Scientist: The starting design is a nanobody against a dATP/dGTP diphosphohydrolase MazZ domain-containing protein, with each chain numbered sequentially.

Target: MMREDTYPGLEADDFGGMTPIGNTIRDAWAFGLLPEGETCGGWTLRALQRVHEQVVAVWEDCEYDTARLPAEWRAAHERIHMAAIARALELGWKPEERELPPVPKPGGRD

Nanobody: EVQLVESGGGLVQAGGSLRLSCVASGISISGNFLAWYRQPPGNERDWVATIDDDDPNYADSVKGRFTVSRDNAKNTLYLQMNSLEPEDTATYYCWDLDDKIWGQGTLVTVSS

Predicted starting complex, target first:
């Protein structure tokens, strides 16, 4: 049995996980697929792909329309991602890739 | 009824061993992504091990001491725990990602 490359965990990922894998993990928290706070440190990339598939299934069930999410999942999603942005800013993350003012999003700011 | 039921917990002295079982009913665990988590008293639930098919992975704190395995014919996930330390004291839970269910937990207490 050979061990695959592993994810270093959200805290070790760029700016506390401002990455596609980090977004997947936080969505998984919001949707009850992982316990909130699970950083997936030491998990294989295959394991994270399994989590990603479940997260995508949730988004497909709601037709990528946040209004179709259960209200508690939508509220958790907003809270979780806002906290991630705040932490990332403390670590020096710069969202200047979006030089224009933020486009309004459902439930999102900053 | 779909459920996971853990068993095998108990009181053991440091250095001892226990084997936990997680028996699934109402679903098949074959092909599923399964995990063991533990919740120490007064703390958050921590990852212990995962198993994808027959490919196990472990948290650093248990590597070399714990072994996760499954027996698809018995529909059962196992955790063999050796060289137990007081820091291993926790309620141990099995979890099935594919079916999105937790077991009820089994308490392990390791005394010094």
């Amino acid at each position: 049995m050979m061990r695959e490359d592993t994810y270093p965990g959200l805290e070790a990922d760029d700016f506390g996980g401002m990455t596609p894998i980090g977004n997947t993990i936080r969505d998984a928290w919001a949707f009850g697929l992982l316990p909130e706070g699970e950083t997936c440190g030491g998990w294989t990339l295959r394991a994270l792909q399994r989590v990603h598939e479940q997260v995508v299934a949730v988004w497909e069930d709601c037709e990528y329309d946040t209004a179709r999410l259960p209200a508690e999942w939508r509220a958790a999603h907003e809270r979780i991602h806002m906290a991630a942005i705040a932490r990332a800013l403390e670590l020096g993350w710069k969202p200047e890739e979006r030089e224009l003012p933020p486009v309004p999003k459902p439930g999102g700011r900053d | 009824e779909v459920q996971l039921v853990e068993s095998g917990g108990g009181l053991v002295q440091a250095g001892g061993s226990l084997r936990l079982s997680c028996v699934a009913s109402g679903i098949s665990i074959s092909g599923n992504f399964l995990a063991w988590y533990r919740q120490p008293p007064g703390n958050e639930r921590d990852w212990v091990a995962t198993i994808d098919d027959d490919d196990p992975n472990y948290a650093d704190s248990v590597k070399g001491r714990f072994t996760v395995s499954r027996d698809n014919a018995k529909n059962t996930l196992y955790l063999q725990m050796n060289s137990l330390e007081p820091e291993d004291t926790a309620t141990y839970y099995c979890w099935d990602l594919d079916d999105k269910i937790w077991g009820q937990g089994t308490l392990v207490t390791v005394s010094s």

How does it sit?

Colleague: CDR1 and CDR2 meet the target's Trp43, Arg46, Ala47 and Arg50. CDR3 reaches target Leu33 and the helix from Arg50 to Gln54, while the framework covers the target loop from Pro35 to Trp43. These structures, and every gain or loss we discuss, are computed estimates, not measurements.

Scientist: Binder Asp52, in CDR2, forms salt bridges with target Arg46 and Arg50. Is Asp52Ser a better binder, worse or equivalent?

Colleague: Far worse, by prediction, with no reliable pose. Neutral serine probably cannot replace a carboxylate between positive charges.

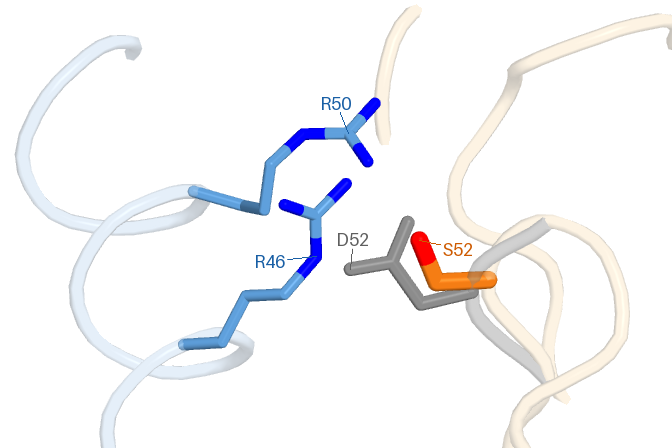
Asp52Ser overlaid on the earlier pose by target Arg46 and Arg50, with the old side chain gray, the new orange and the target's residues blue. Here and below, any dashes link polar atoms that lie close in one sampled model; the description keeps to bonds found in a majority of the models.

Scientist: CDR3's Trp95 rests against target Leu33. How does Trp95Val change binding?

Colleague: It is predicted to erode binding severely, leaving placement uncertain. Valine likely covers too little of that leucine.

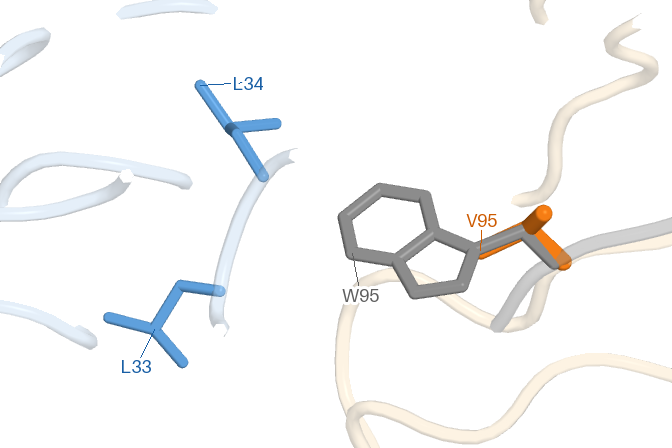
Trp95Val overlaid on the earlier pose, near target Leu33 and Leu34.

Scientist: CDR2's Asn57 hydrogen-bonds to the backbone of target Gly42. Gain, loss or no change from Asn57Ser?

Colleague: A predicted loss, without a dependable pose. Shorter serine may miss the bond and offer nothing in return.

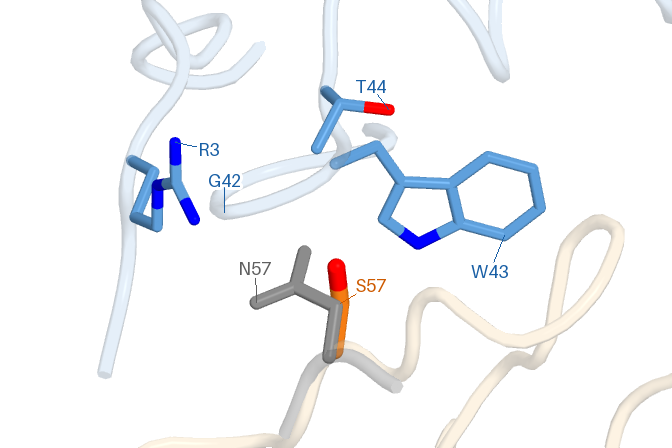
Asn57Ser near target Gly42, Trp43 and Thr44.

Scientist: CDR1's Phe33 lies against target Trp43, Ala47 and Arg50. Does Phe33Val strengthen the hold?

Colleague: No, predicted binding gets much weaker and the pose is unresolved. Valine may be too short to fill that space.

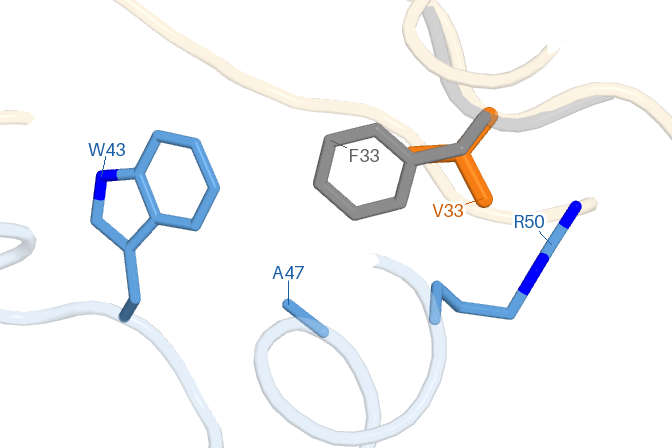
Phe33Val overlaid on the earlier pose, near target Trp43, Ala47 and Arg50.

Scientist: The backbone of CDR1's Gly31 hydrogen-bonds to target Arg50. Is Gly31Ala, together with Phe33Tyr at that same patch, likely to be harmful?

Colleague: Yes, very harmful by prediction, with no convincing placement. Alanine could restrict the loop, or tyrosine's hydroxyl could crowd the patch.

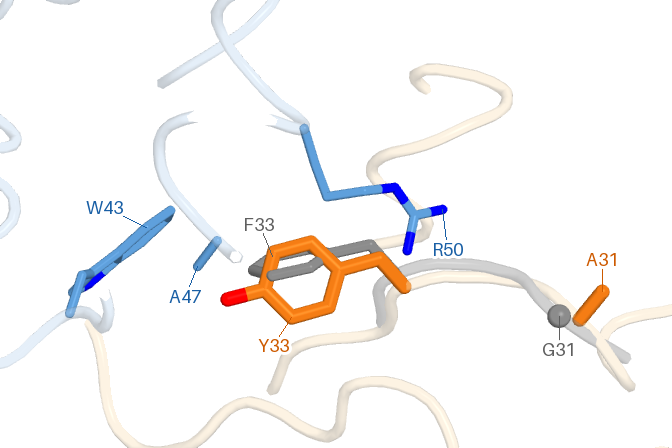
Gly31Ala and Phe33Tyr overlaid on the earlier pose, near target Trp43, Ala47 and Arg50.

Scientist: CDR2's Thr50 touches target Trp43, and Asn57 bonds to target Gly42. Is the Thr50Leu, Asn57Ala mutant predicted to bind better?

Colleague: Yes, predicted better, and it becomes the current lead. Binder Leu50 contacts target Trp43 and Ala47, while Ala57 only grazes target Gly42 and Thr44. Added hydrophobic packing may outweigh the lost hydrogen bond, though neither mutation is isolated.

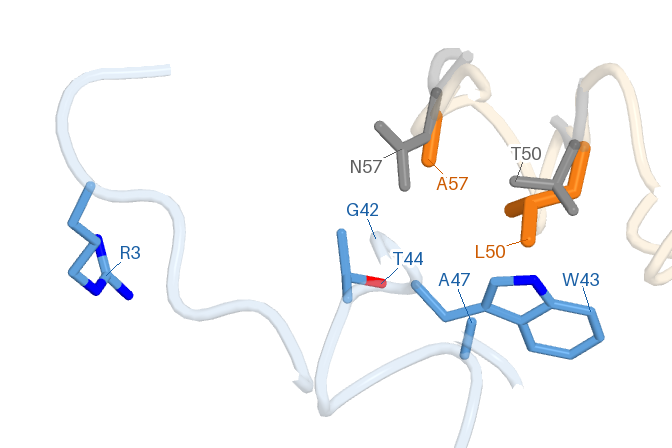
Thr50Leu and Asn57Ala near target Gly42, Trp43, Thr44 and Ala47.

Scientist: Besides that Leu50, the current lead has CDR3's Leu97 against target Leu33, Val51 and Gln54. Is Leu50Met with Leu97Tyr better, worse or equivalent?

Colleague: Predicted far worse, with no trustworthy pose. Flexible methionine may pack less snugly, or tyrosine may be too bulky.

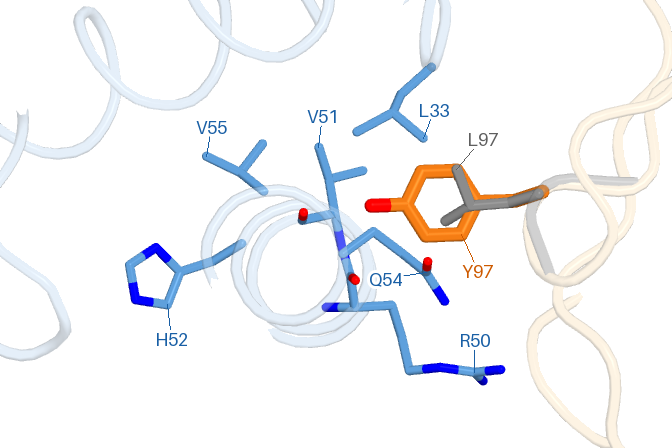
Leu97Tyr overlaid on the earlier pose, near target Leu33, Val51 and Gln54.

Scientist: Binder Gly31 now just brushes target Arg50, and Asp52 still pairs with both arginines. What do Gly31Lys and Asp52Tyr do together?

Colleague: They sharply erode predicted binding, and no clear pose emerges. Removing a negative charge and adding a positive one probably suits those arginines poorly.

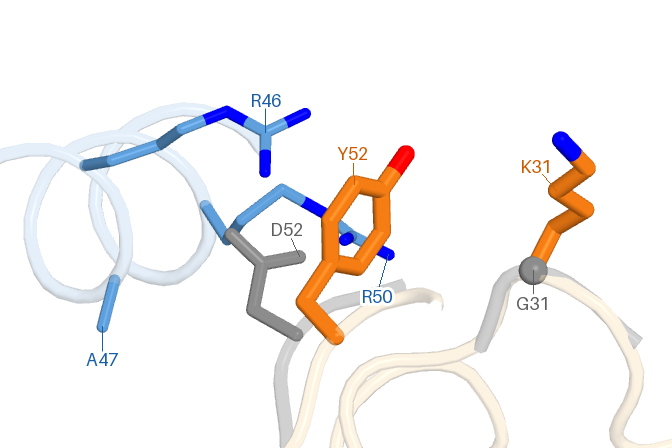
Gly31Lys and Asp52Tyr overlaid on the earlier pose, near target Arg46 and Arg50.

Scientist: Binder Phe33 still meets target Trp43, Ala47 and Arg50, and CDR3's Asp98 makes a salt bridge with that arginine. Gain, loss or no change from Phe33Trp with Asp98Ser?

Colleague: A large predicted loss, with the placement in doubt. Tryptophan may overfill the space, though the mutation at 98 could contribute.

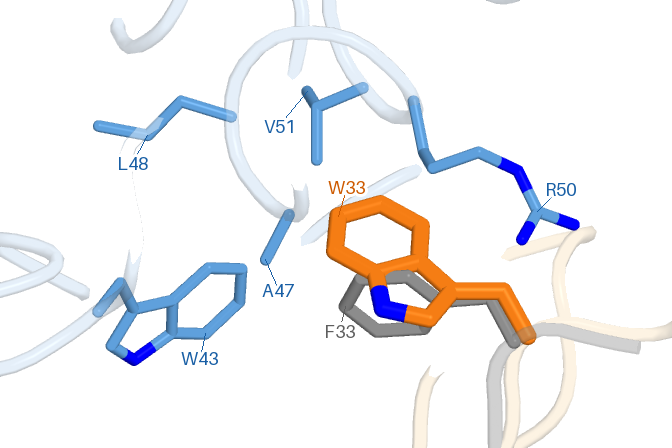
Phe33Trp overlaid on the earlier pose, near target Trp43, Ala47 and Arg50.

Scientist: Binder Leu97 sits against target Leu33, Val51 and Gln54. Does Leu97Glu strengthen the hold?

Colleague: No, predicted binding is far weaker, without a credible pose. Burying a charge against leucine and valine is probably costly, even with target Arg50 nearby.

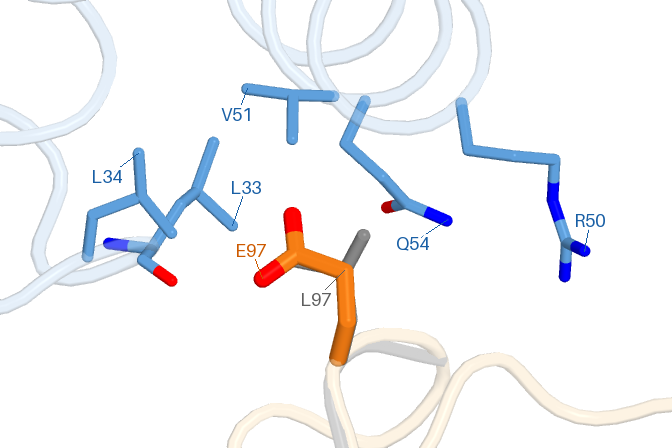
Leu97Glu overlaid on the earlier pose, near target Leu33, Arg50, Val51 and Gln54.

Scientist: In CDR3, Asp98 pairs with target Arg50 and Lys100 touches target Leu33. Is Asp98Gln with Lys100Arg likely to be harmful?

Colleague: No, it is predicted to help, and this mutant becomes the current lead. Gln98 trades the salt bridge for contact with target Gln54. Arg100 hydrogen-bonds to the backbone of target Phe31 and lies against target Gly32, Leu33 and Trp73. Binder Asp55 also gains contact with target Arg46, while Leu97 loses target Val51. Arginine's broad, flat tip may help, but the pair shares the credit.

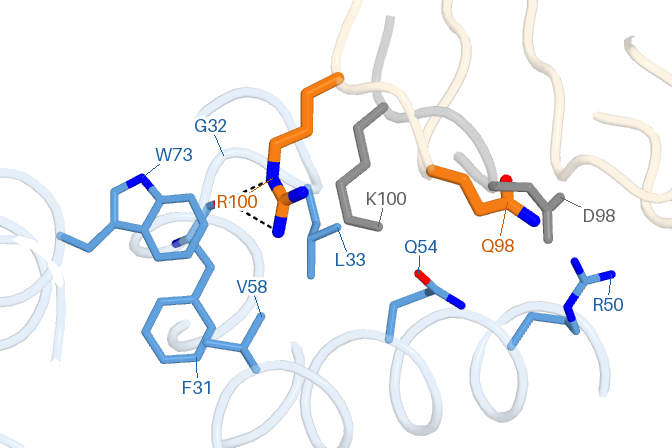
Asp98Gln and Lys100Arg near target Phe31, Leu33, Gln54 and Trp73.

Scientist: With binder Gln98 resting on target Gln54, is Gln98Ile predicted to be the better binder?

Colleague: No, predicted far worse. Isoleucine only skims target Arg50 and Gln54, the nanobody shifts, and its Asp55 loses contact with target Arg46. A branched, nonpolar side chain seems ill suited to this polar spot.

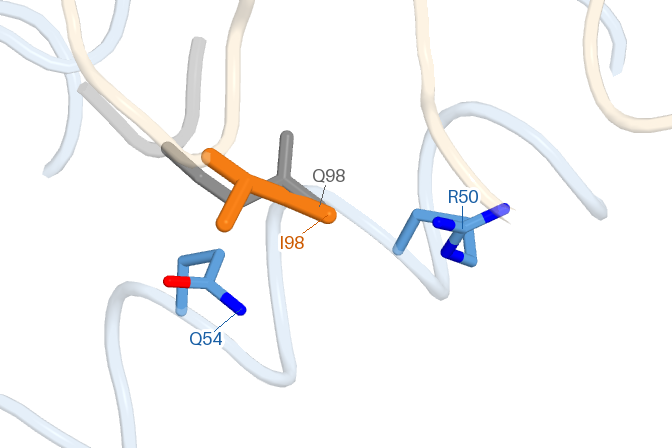
Gln98Ile near target Arg50 and Gln54.

Scientist: In the current lead, Gly31's backbone bonds to target Arg50, and Phe33 keeps its patch. Is Gly31Pro with Phe33Tyr better, worse or equivalent?

Colleague: Far worse by prediction, with no settled pose. Proline may distort the loop, but both Phe33Tyr mutants also replace Gly31, so the cause stays open.

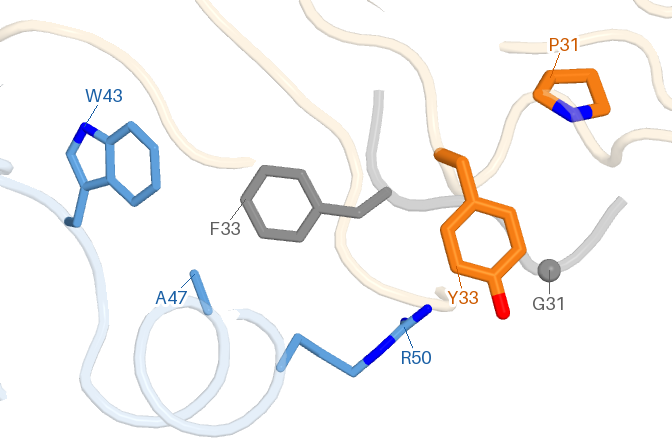
Gly31Pro and Phe33Tyr overlaid on the earlier pose, near target Trp43, Ala47 and Arg50.

Scientist: Binder Phe33 contacts target Trp43, Ala47 and Arg50. How does Phe33Leu change binding?

Colleague: It boosts predicted binding, giving a new current lead. Leucine keeps target Ala47 and Arg50 but gives up Trp43. Binder Asp52 now packs against target Arg46, while Asp55 no longer does. Leucine may offer the reach valine lacks with less bulk than a ring, though the contacts alone don't explain the gain.

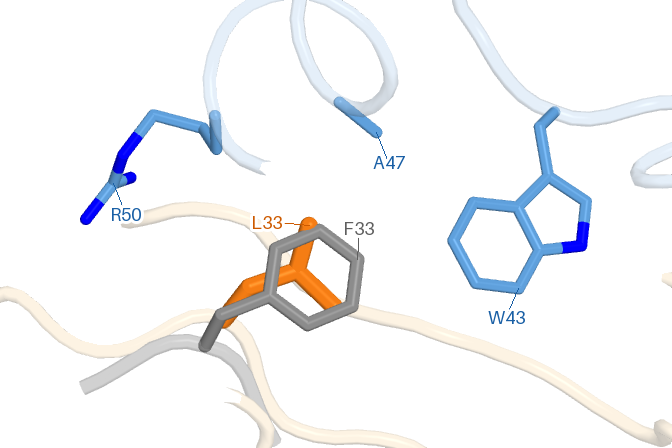
Phe33Leu near target Trp43, Ala47 and Arg50.

Scientist: The binder's Leu33 now leans on target Ala47 and Arg50. Gain, loss or no change from Leu33Ala?

Colleague: A large predicted loss, and the pose becomes unreliable. Like valine, alanine probably leaves a gap.

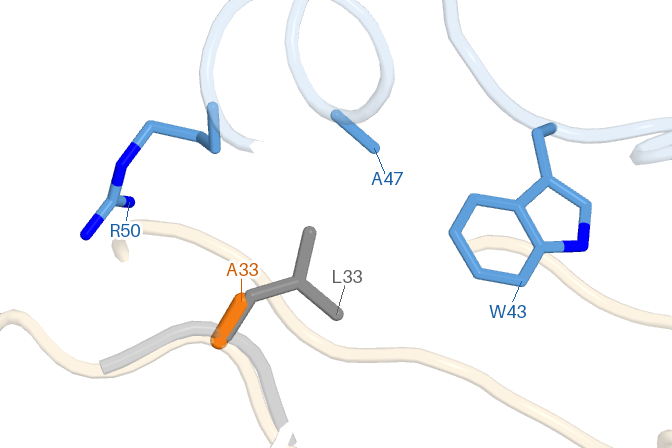
Leu33Ala overlaid on the earlier pose, near target Trp43, Ala47 and Arg50.

Scientist: Binder Asp52 packs and forms salt bridges with target Arg46 and Arg50, while Ala57 grazes target Gly42 and Thr44. Does Asp52Leu with Ala57Asp strengthen the hold?

Colleague: No, predicted binding gets much weaker. Leu52 still touches both arginines, and Asp57 packs against target Thr44, hydrogen-bonding to its side chain and backbone. But the pose moves, and binder Trp47 loses target Gly42. The new bonds probably cannot repay the lost salt bridges.

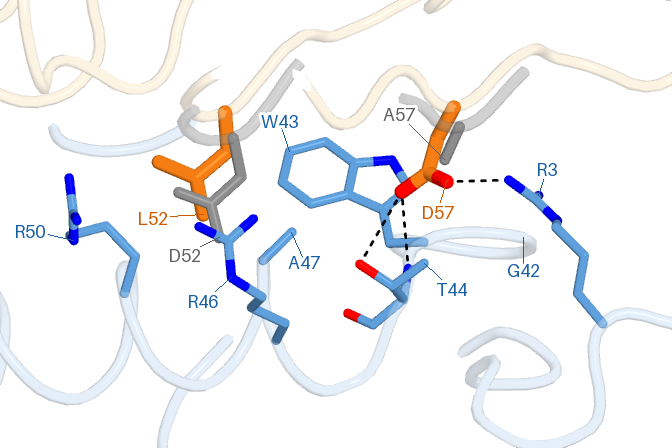
Asp52Leu and Ala57Asp near target Gly42, Thr44, Arg46 and Arg50.

Scientist: Which design comes out best overall?

Colleague: The one carrying Phe33Leu, Thr50Leu, Asn57Ala, Asp98Gln and Lys100Arg. It is predicted to bind far better than the start, with a confidently modelled interface.

Final design: EVQLVESGGGLVQAGGSLRLSCVASGISISGNLLAWYRQPPGNERDWVALIDDDDPAYADSVKGRFTVSRDNAKNTLYLQMNSLEPEDTATYYCWDLQDRIWGQGTLVTVSS

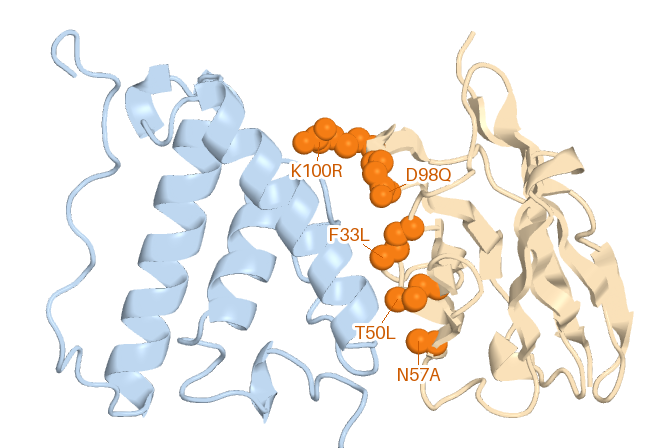
The whole final complex, with the target pale blue, the binder pale orange and side chains that differ from the start as orange spheres.

Scientist: What does this target want from a binder?

Colleague: The predictions favor acidic side chains facing target Arg46 and Arg50, notably binder Asp52, with Asp53 and Asp55 also pairing with Arg46. Beside them, they favor leucines at binder positions 33 and 50 over target Ala47, the latter alongside Ala57. Around target Leu33, they favor binder Trp95 and nonpolar Leu97, with Arg100 reaching the target's backbone and polar Gln98 meeting its Gln54. Framework Tyr37, Trp47 and Trp102 cover the target loop, but are never varied.

The predictions argue against losing the charge at binder position 52, putting valine at 95, glutamate at 97 or isoleucine at 98, and going smaller than leucine at 33. Larger rings at 33 and replacements for Gly31 also look risky, though they appear only in combinations.